Editing a minibinder against an Enterobacter alpha/beta hydrolase

The target is an alpha/beta hydrolase from Enterobacter, possibly one domain of the full protein. Its binding site combines a stretch of beta strand with neighbouring helices and loops. All structures and binding outcomes here are predicted by computation, and none is measured.

Target sequence: MYSLNECKKFVSLHAKTLNLGKDFTHSLSLITTLSDDSPDGWARVFSEEAERQLKKNKIDKALGYLNIARFPYANTPIQKEAYQCYLSLFRKEYVETGFLEAKKAGNGKSSFYYKKGKSKVTVIICGGIISLKEQWIRALKTFNKLGCSVVLYEMPGVGENGEAYDNKSLNLFSHVIDSIDFDDDGICHVVGISFSGYFALKDACTDARIKSITMTGTPLVDFFHDRHSFDRSPEITKDILSYLISKNHYLKDSHTSLYNFLDEYFPRINVVRNDIAIYYSQSKFDEVISANEALELTRSFNDVYLLLLPDEHGSPNFYKVVFMFVLWSLSKTINANWFVPRMLRTGIHLLYVIFLIKNIFPFKHKESPGAEIPSVQRENI

Starting binder sequence: MSKKILDELKDEISEGVFQQFLDFDGKVSSSSVIQRILSKARKNGASEEQIKELEYYFYEQVHQYF

Predicted starting complex, target first:
Amino acid sequence: MYSLNECKKFVSLHAKTLNLGKDFTHSLSLITTLSDDSPDGWARVFSEEAERQLKKNKIDKALGYLNIARFPYANTPIQKEAYQCYLSLFRKEYVETGFLEAKKAGNGKSSFYYKKGKSKVTVIICGGIISLKEQWIRALKTFNKLGCSVVLYEMPGVGENGEAYDNKSLNLFSHVIDSIDFDDDGICHVVGISFSGYFALKDACTDARIKSITMTGTPLVDFFHDRHSFDRSPEITKDILSYLISKNHYLKDSHTSLYNFLDEYFPRINVVRNDIAIYYSQSKFDEVISANEALELTRSFNDVYLLLLPDEHGSPNFYKVVFMFVLWSLSKTINANWFVPRMLRTGIHLLYVIFLIKNIFPFKHKESPGAEIPSVQRENI
Amino acid sequence: MSKKILDELKDEISEGVFQQFLDFDGKVSSSSVIQRILSKARKNGASEEQIKELEYYFYEQVHQYF
């Protein structure tokens, strides 16, 4: 079971992706328990902050606080209520207005949002095990302005995805492509944040419609198949994975049972394609996502672009650089204007230098990346 | 494979990564840099340990320029 302090550490990066400022930091400092029984409880404090934002007509902030209120998954009664309010508010703001279309995939077991674009490129944005699909609304607006059709999606067991955690039969992204008006000569680009990048790579092995993948801090080999790497991962990560897997699989309440499931159900991906572009960002000091993840990609694929950052898992000190890298990768897939990718690549270099100077001191005190417990499962874009 | 050739291949890795950094068209992939050099290493009789050494040197060089 994860602690309050571990929950606070993980949510801080998640909150940055939700554009929550000083009000979030203050509210976080007031929380003394994860229990619903206290007025200083996690779900109560953040639900009350969401209500304050609604009264100010700050819809996107209210959505952010409701997302945090249900974090890491909606288990308690107040967390479940916060999640239902979150869905209702998002649908009123973005679906009932006609901005997004709500659609279903995989025999109706999952739901996603869709916005049609002008080009034949469809981008699917999928977070990891803590991310709700609605939180990527700003990225959707940006990618749609580039001409893409955009899908907001989420991992099995997360949010409105009722699919089982079963890599042997699951075709997570292929089910989405089957459910939209995808042109015969269409191209799919998957932005697979953290764990979802594994499924993007797996689906690309059997689905030629997937032509490019951007992955950010994605486990591919060592997290699944090296017991030492698994054991170093945070308790909250293991608890969330156990929760999600247990919805459709019997799982003994032990880390060994979880490890054995991951080892069996997440085999190494063997790819036979030479026509896929892969963009992979990784933090050098990520103690679970090892150098071997990036190197495995360079062994297996002919068209791999790496962004390697002097940071910890989730790249919290370079998250704007990572977002620019995602934009650059998408601009290459779109191939709409030759100067745009050059501008974005230059932008990546400039932002990297700016953030490197800004953050140079946090890493002077680390001699070995294996010496500390990393913030492995912080997800961002 | 000799130590001299290993050091020469490391220099080629450094040069290749630097040229990728200068490639604002984004046409030179990370994989193309390292795969070319590992092919040369294998032709010169590199052991698996030497292959891994070159791969980790490549990984550190990519980080150096970003």
């Amino acid at each position: 079971m994860y602690s309050l302090n571990e929950c606070k550490k993980f949510v801080s990066l998640h909150a940055k992706t939700l554009n929550l400022g000083k009000d979030f930091t203050h509210s976080l400092s007031l929380i003394t328990t994860l229990s619903d029984d206290s007025p200083d409880g996690w779900a109560r404090v953040f639900s009350e902050e969401a209500e304050r934002q609604l009264k100010k007509n700050k819809i996107d902030k209210a959505l952010g606080y409701l997302n945090i209120a249900r974090f890491p998954y909606a288990n308690t009664p107040i967390q479940k209520e916060a999640y239902q309010c979150y869905l209702s508010l998002f649908r009123k703001e973005y679906v009932e207005t006609g901005f997004l279309e709500a659609k279903k995939a995989g025999n109706g077991k999952s739901s996603f949002y869709y916005k049609k674009g002008k080009s034949k490129v469809t981008v699917i944005i999928c977070g990891g095990i803590i991310s709700l699909k609605e939180q990527w609304i700003r990225a959707l607006k940006t990618f749609n302005k580039l001409g893409c059709s955009v899908v907001l999606y989420e991992m099995p067991g997360v949010g409105e995805n009722g699919e089982a955690y079963d890599n042997k039969s699951l075709n997570l992204f292929s089910h989405v492509i089957d459910s939209i008006d995808f042109d015969d000569d269409g191209i799919c680009h998957v932005v697979g944040i953290s764990f979802s990048g594994y499924f993007a790579l797996k689906d690309a092995c059997t689905d030629a419609r997937i032509k490019s993948i951007t992955m950010t801090g994605t486990p591919l080999v060592d997290f699944f198949h090296d017991r030492h790497s698994f054991d170093r991962s945070p308790e909250i990560t293991k608890d969330i994975l156990s929760y999600l897997i247990s919805k459709n699989h019997y799982l003994k309440d032990s880390h060994t049972s979880l490890y054995n499931f991951l080892d069996e159900y997440f085999p190494r991906i063997n790819v036979v394609r030479n026509d896929i572009a892969i963009y992979y960002s990784q933090s050098k000091f990520d103690e679970v996502i090892s150098a071997n993840e990036a190197l495995e990609l360079t062994r297996s694929f002919n068209d791999v672009y790496l962004l390697l950052l002097p940071d910890e898992h989730g790249s919290p000190n370079f998250y704007k650089v990572v977002f620019m890298f995602v934009l650059w990768s998408l601009s290459k897939t779109i191939n709409a204007n030759w100067f745009v990718p050059r501008m974005l690549r230059t932008g990546i270099h400039l932002l990297y230098v700016i953030f490197l100077i800004k953050n140079i001191f946090p890493f002077k005190h680390k001699e070995s990346p294996g010496a500390e417990i990393p913030s492995v499962q912080r997800e961002n874009i | 494979m000799s130590k001299k050739i290993l050091d020469e291949l490391k220099d080629e890795i450094s040069e290749g990564v630097f040229q990728q950094f200068l490639d604002f068209d984004g046409k030179v992939s990370s994989s193309s840099v390292i795969q070319r050099i590992l092919s040369k290493a294998r032709k010169n009789g590199a052991s698996e340990e030497q292959i891994k050494e070159l791969e980790y040197y490549f990984y550190e060089q990519v980080h150096q320029y970003f």

The binder has 66 residues, so higher residue numbers always belong to the target. Its helix 2 starts beside the target strand at V304 to L306, helix 3 lies across L295 and L308, and helix 1 and the following loop approach R345 and H349. Each candidate is made from, and compared with, the best design so far, called the incumbent.

1. Q20N is expected to be a weaker binder. This helix 1 position keeps its backbone hydrogen bond to target R345 with the shorter amide, and binder H63 even gains contacts with L308 and L309. The contacts do not explain the setback.

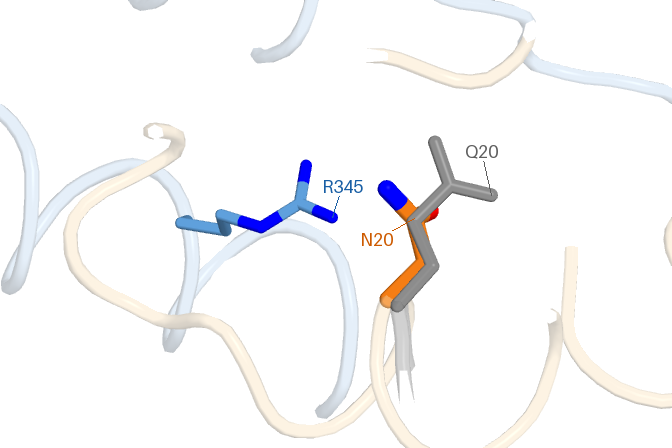
Q20N beside target R345, with the old side chain gray, the new one orange and target residues blue. Here and below, any dashes link polar atoms that lie close in one sampled model; the text goes by what most predictions agree on, which may be fewer bonds.

2. With F58V, a much weaker binder is expected. In helix 3, F58 rests against target L306, whereas the valine version cannot be placed reliably on the target. A short, branched side chain probably cannot fill the space the ring occupies, and valine also suits helices less well.

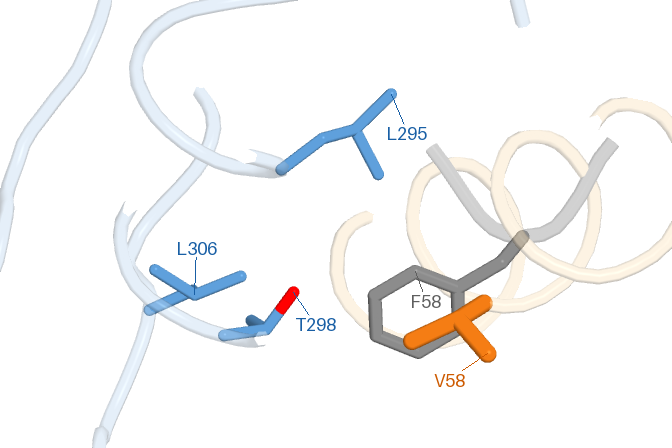
F58V with target L295, T298 and L306.

3. S30H is expected to be a stronger binder and becomes the incumbent. At the start of helix 2, histidine does what serine did: it pairs backbones with target V304, hydrogen bonds to the L306 backbone and leans on L306. Binder H63 meanwhile trades contact with P310 for packing and a hydrogen bond at L308. The ring may add surface while preserving the polar link to the strand, though the contacts do not establish this.

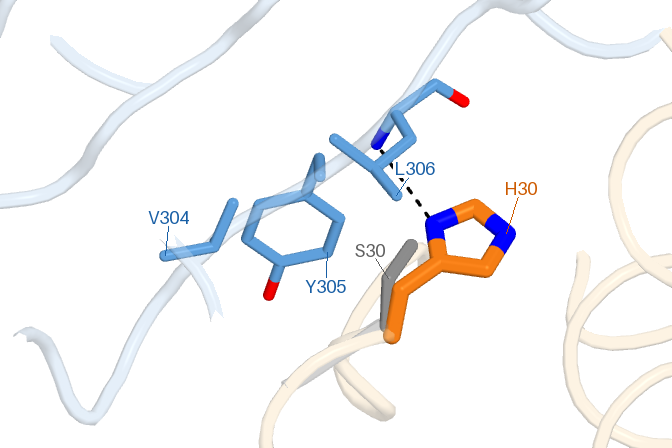
S30H with target V304, Y305 and L306.

4. F21L + F58M gives what is expected to be a much weaker binder. In the incumbent, F21 of helix 1 lies against target H349 and Y352, with a backbone hydrogen bond to H349; leucine retains only the H349 packing. Methionine merely grazes L295 and L306, where F58 sat firmly. Both edits remove an aromatic ring, and either could be responsible.

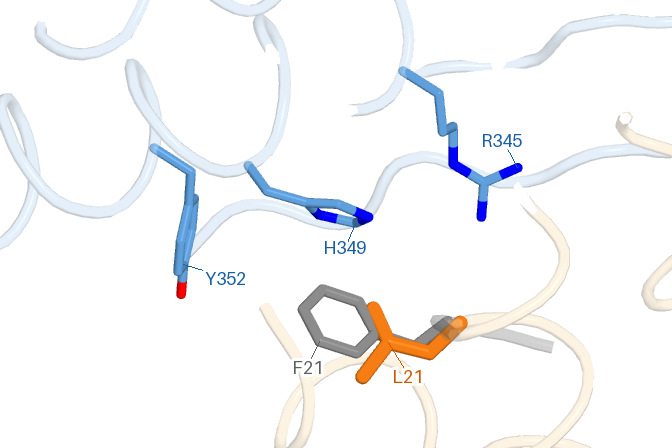
F21L with target R345, H349 and Y352.

5. H30L is expected to be a much weaker binder, and no dependable bound arrangement emerges. Unlike serine and histidine, leucine has no side-chain group that can hydrogen bond to the backbone of target L306. This suggests that nonpolar bulk alone does not suit the strand edge.

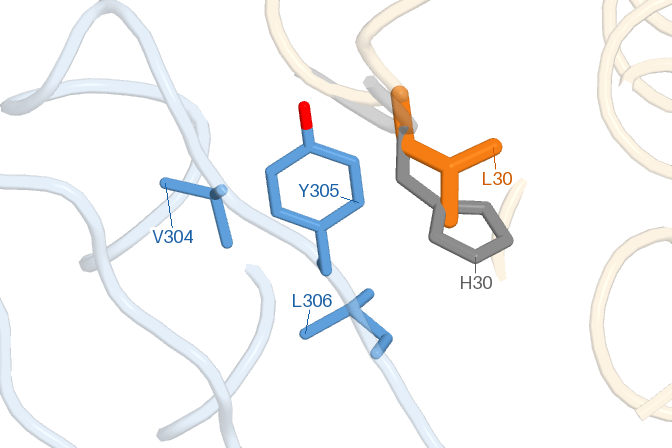
H30L with target V304, Y305 and L306.

6. For E60R + F66W, the expectation is a weaker binder. Reversing the charge in helix 3 removes the salt bridge to target K284. At the binder's C terminus, tryptophan keeps L307 but leaves L309, F318, V321, Y352 and F355 for F325, W328, R345 and I348. The larger ring may not fit the hydrophobic pocket that holds phenylalanine, but its effect cannot be separated from the lost charge pair.

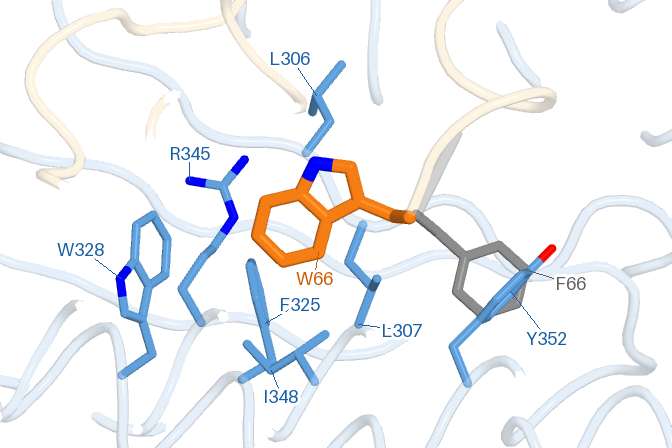
F66W with target L306, L307, F325, W328, R345, I348 and Y352.

7. V28L + H30R is expected to be a much weaker binder. Loop position 28 only brushes target Y305 with either side chain. Arginine at 30 keeps the backbone pairing with V304, but loses the hydrogen bond to L306 and brings positive charge near target R345. Those changes are plausible causes, although the edit is not tested alone.

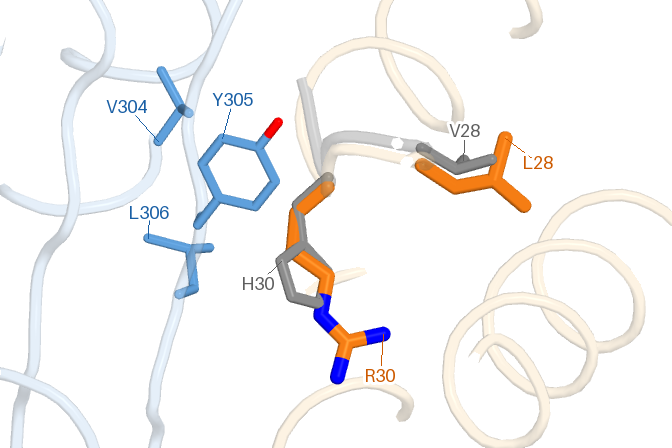
V28L + H30R with target V304, Y305 and L306.

8. E15Q + F24L yields an expected stronger binder, which takes over as incumbent with H30 retained. Position 15 in helix 1 has no lasting target contact before or after losing its charge. In the loop, F24 lay against target H349, while leucine only skims the surface from P341 to H349. Binder H63 also loses its hydrogen bond to L308. The contacts do not account for the gain, and neither edit can take sole credit.

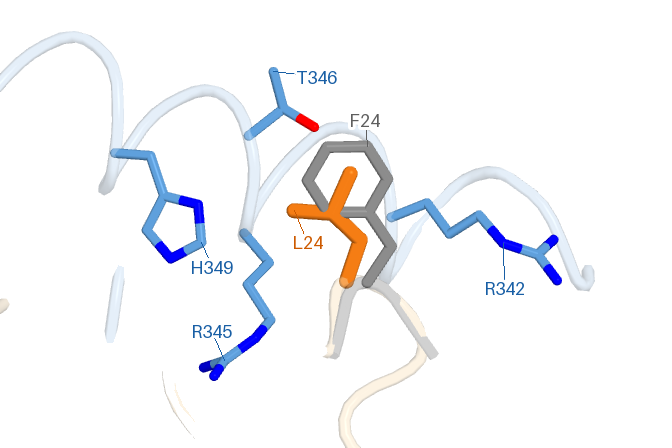
F24L with target R342, R345, T346 and H349.

9. S29Q + F58M is expected to be a much weaker binder. Just before helix 2, glutamine exchanges serine's hydrogen bond to the target N302 backbone for bonds to D303 and Y305. Methionine at 58 meets T298 instead of L295 and L306, and binder I34 loses its own contact with T298. As in candidate 4, methionine seems a poor substitute for the ring, though it again has a companion edit.

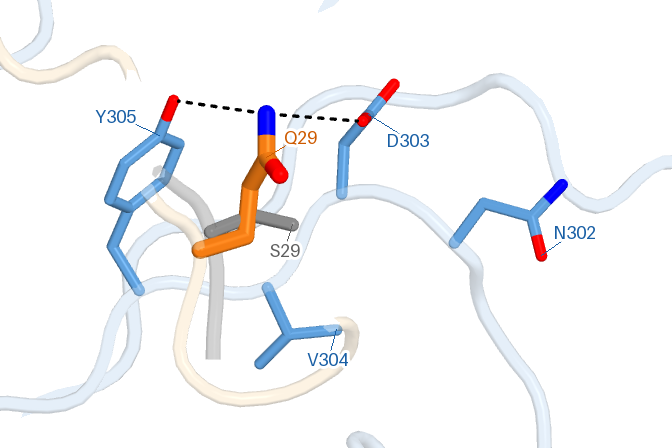
S29Q with target N302, D303, V304 and Y305.

10. A weaker binder is expected from S32E + I34T, both in helix 2. Position 32 stays at the fringe of target N302, and threonine still meets T298 as isoleucine did. Binder Q20 and S31 gain hydrogen bonds, but F21 and Q64 lose their contacts with Y352. The smaller, more polar residue at 34 may support the interface less well, though the added charge could also matter.

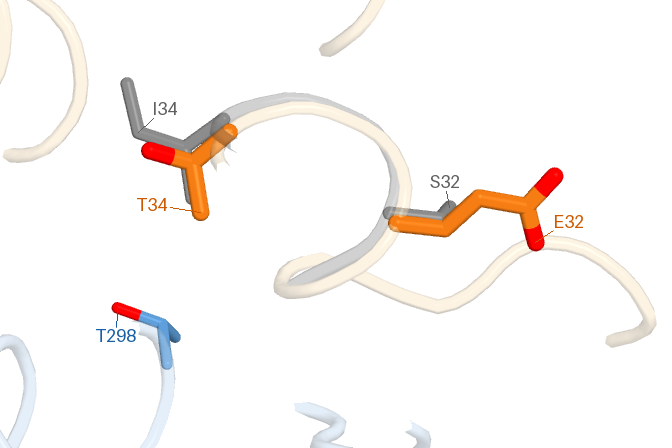
S32E + I34T with target T298.

11. V28A + Y56H is expected to be a weaker binder. Alanine, like valine, hardly reaches target Y305. In helix 3, Y56 covers target L295, while the smaller, more polar histidine finds no consistent partner. Uncovering that leucine is a likely cost, but V28A may contribute.

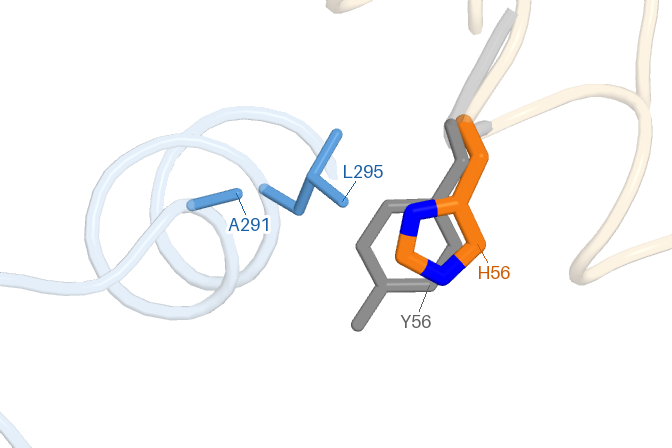
Y56H with target A291 and L295.

12. S29L + I34S produces what is expected to be a much weaker binder. The binder shifts on the target: leucine at 29 gives up N302, D303 and Y305 and pairs its backbone with L306, while serine at 34 scarcely meets T298. Binder Q20 and F21 lose their hold on R345 and H349. A small polar residue at 29 and a larger nonpolar one at 34 may together help set the binder's position.

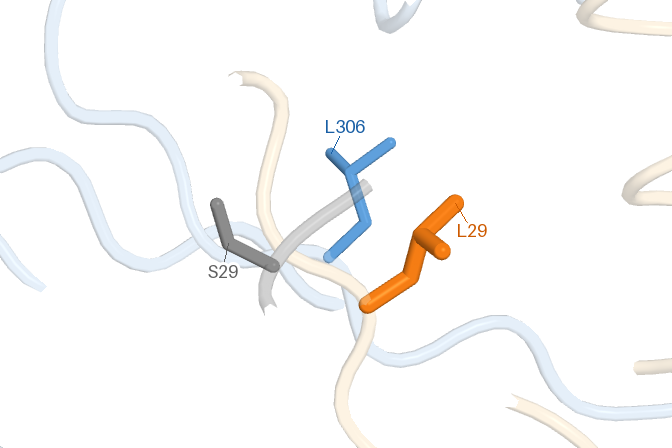
S29L with target L306, with the old binder laid onto the new pose.

13. F21Y + H30S is expected to be a weaker binder. Tyrosine stays against target H349 but loses the backbone hydrogen bond to it and the contact with Y352. Serine at 30 keeps the same strand contacts as histidine, while binder F58 loses L295. The result agrees with the preference for histidine in candidate 3, but leaves the cost of the added hydroxyl at 21 uncertain.

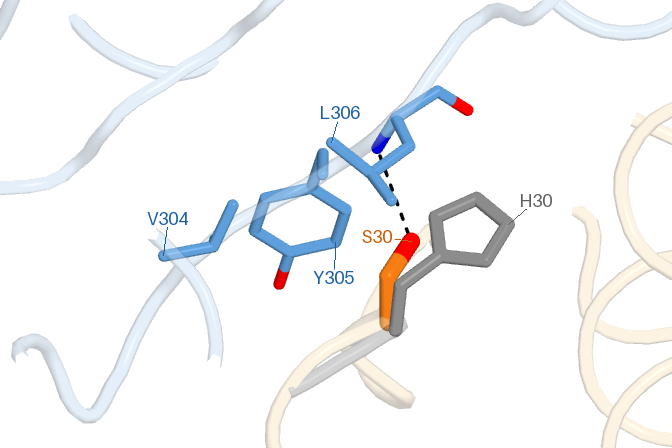
H30S with target V304, Y305 and L306.

14. H63V is expected to be a comparable binder, so the incumbent stays. Near the end of helix 3, valine keeps histidine's contacts with target K284 and L308 and adds P310, while binder F66 loses L351 and F355. This position appears to need some packing surface, but not specifically a ring.

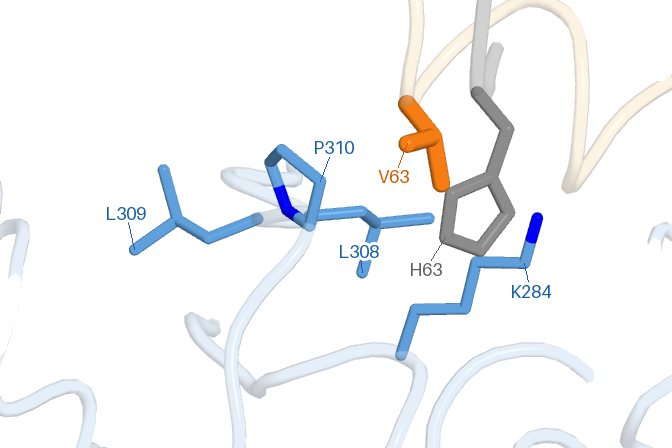
H63V with target K284, L308, L309 and P310.

15. With D25K + S31D, the design is expected to be a much weaker binder. No trustworthy complex is obtained. Loop residue D25 formed a salt bridge with target R342, which lysine would repel. S31, in helix 2, nestled against T298 and V304 and hydrogen bonded to the backbone from N302 to V304. Aspartate would crowd negative charge against those carbonyls, near D303. Either edit could be disruptive.

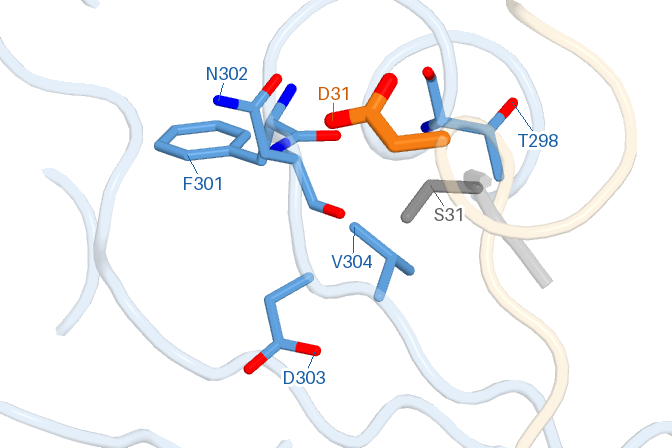
S31D with target T298, F301, N302, D303 and V304, with the variant laid onto the earlier design's pose.

The best design overall is candidate 8, which carries E15Q + F24L + S30H. It is expected to be a much stronger binder than the start, and its interface is predicted with confidence.

Final binder sequence: MSKKILDELKDEISQGVFQQFLDLDGKVSHSSVIQRILSKARKNGASEEQIKELEYYFYEQVHQYF

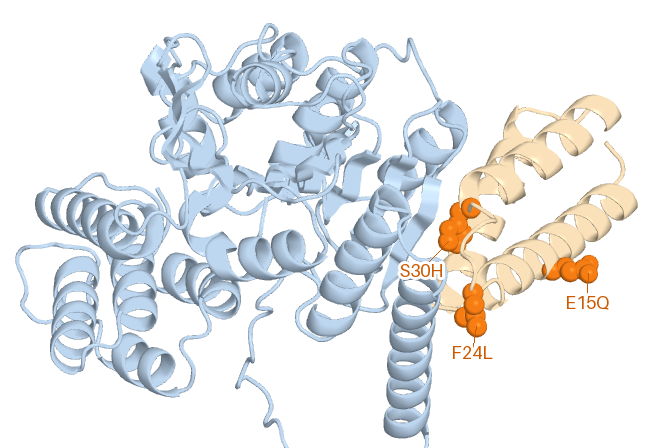
The final complex, with the target pale blue, the binder pale orange and side chains that differ from the start as orange spheres.

The predictions favor a binder that meets the target backbone from N302 to L306 with polar groups: histidine at 30, flanked by small serines at 29 and 31. Around this strand edge they favor aromatic or nonpolar cover, with F58 on L295 and L306, Y56 on L295, I34 on T298, F21 on H349 and Y352, and F66 in the pocket by L307 and F318. Acidic D25 and E60 complement target R342 and K284. Position 63 accepts histidine or valine, and 24 needs no ring, at least alongside Q15.

The clearest edits to avoid are leucine at 30 and valine at 58, with a smaller predicted cost for asparagine at 20. Paired edits, which are less conclusive, also argue against arginine at 30, methionine at 58, larger residues at 29, aspartate at 31, smaller polar residues at 34 or 56, replacing F21 or F66, and positive charge at 25 or 60.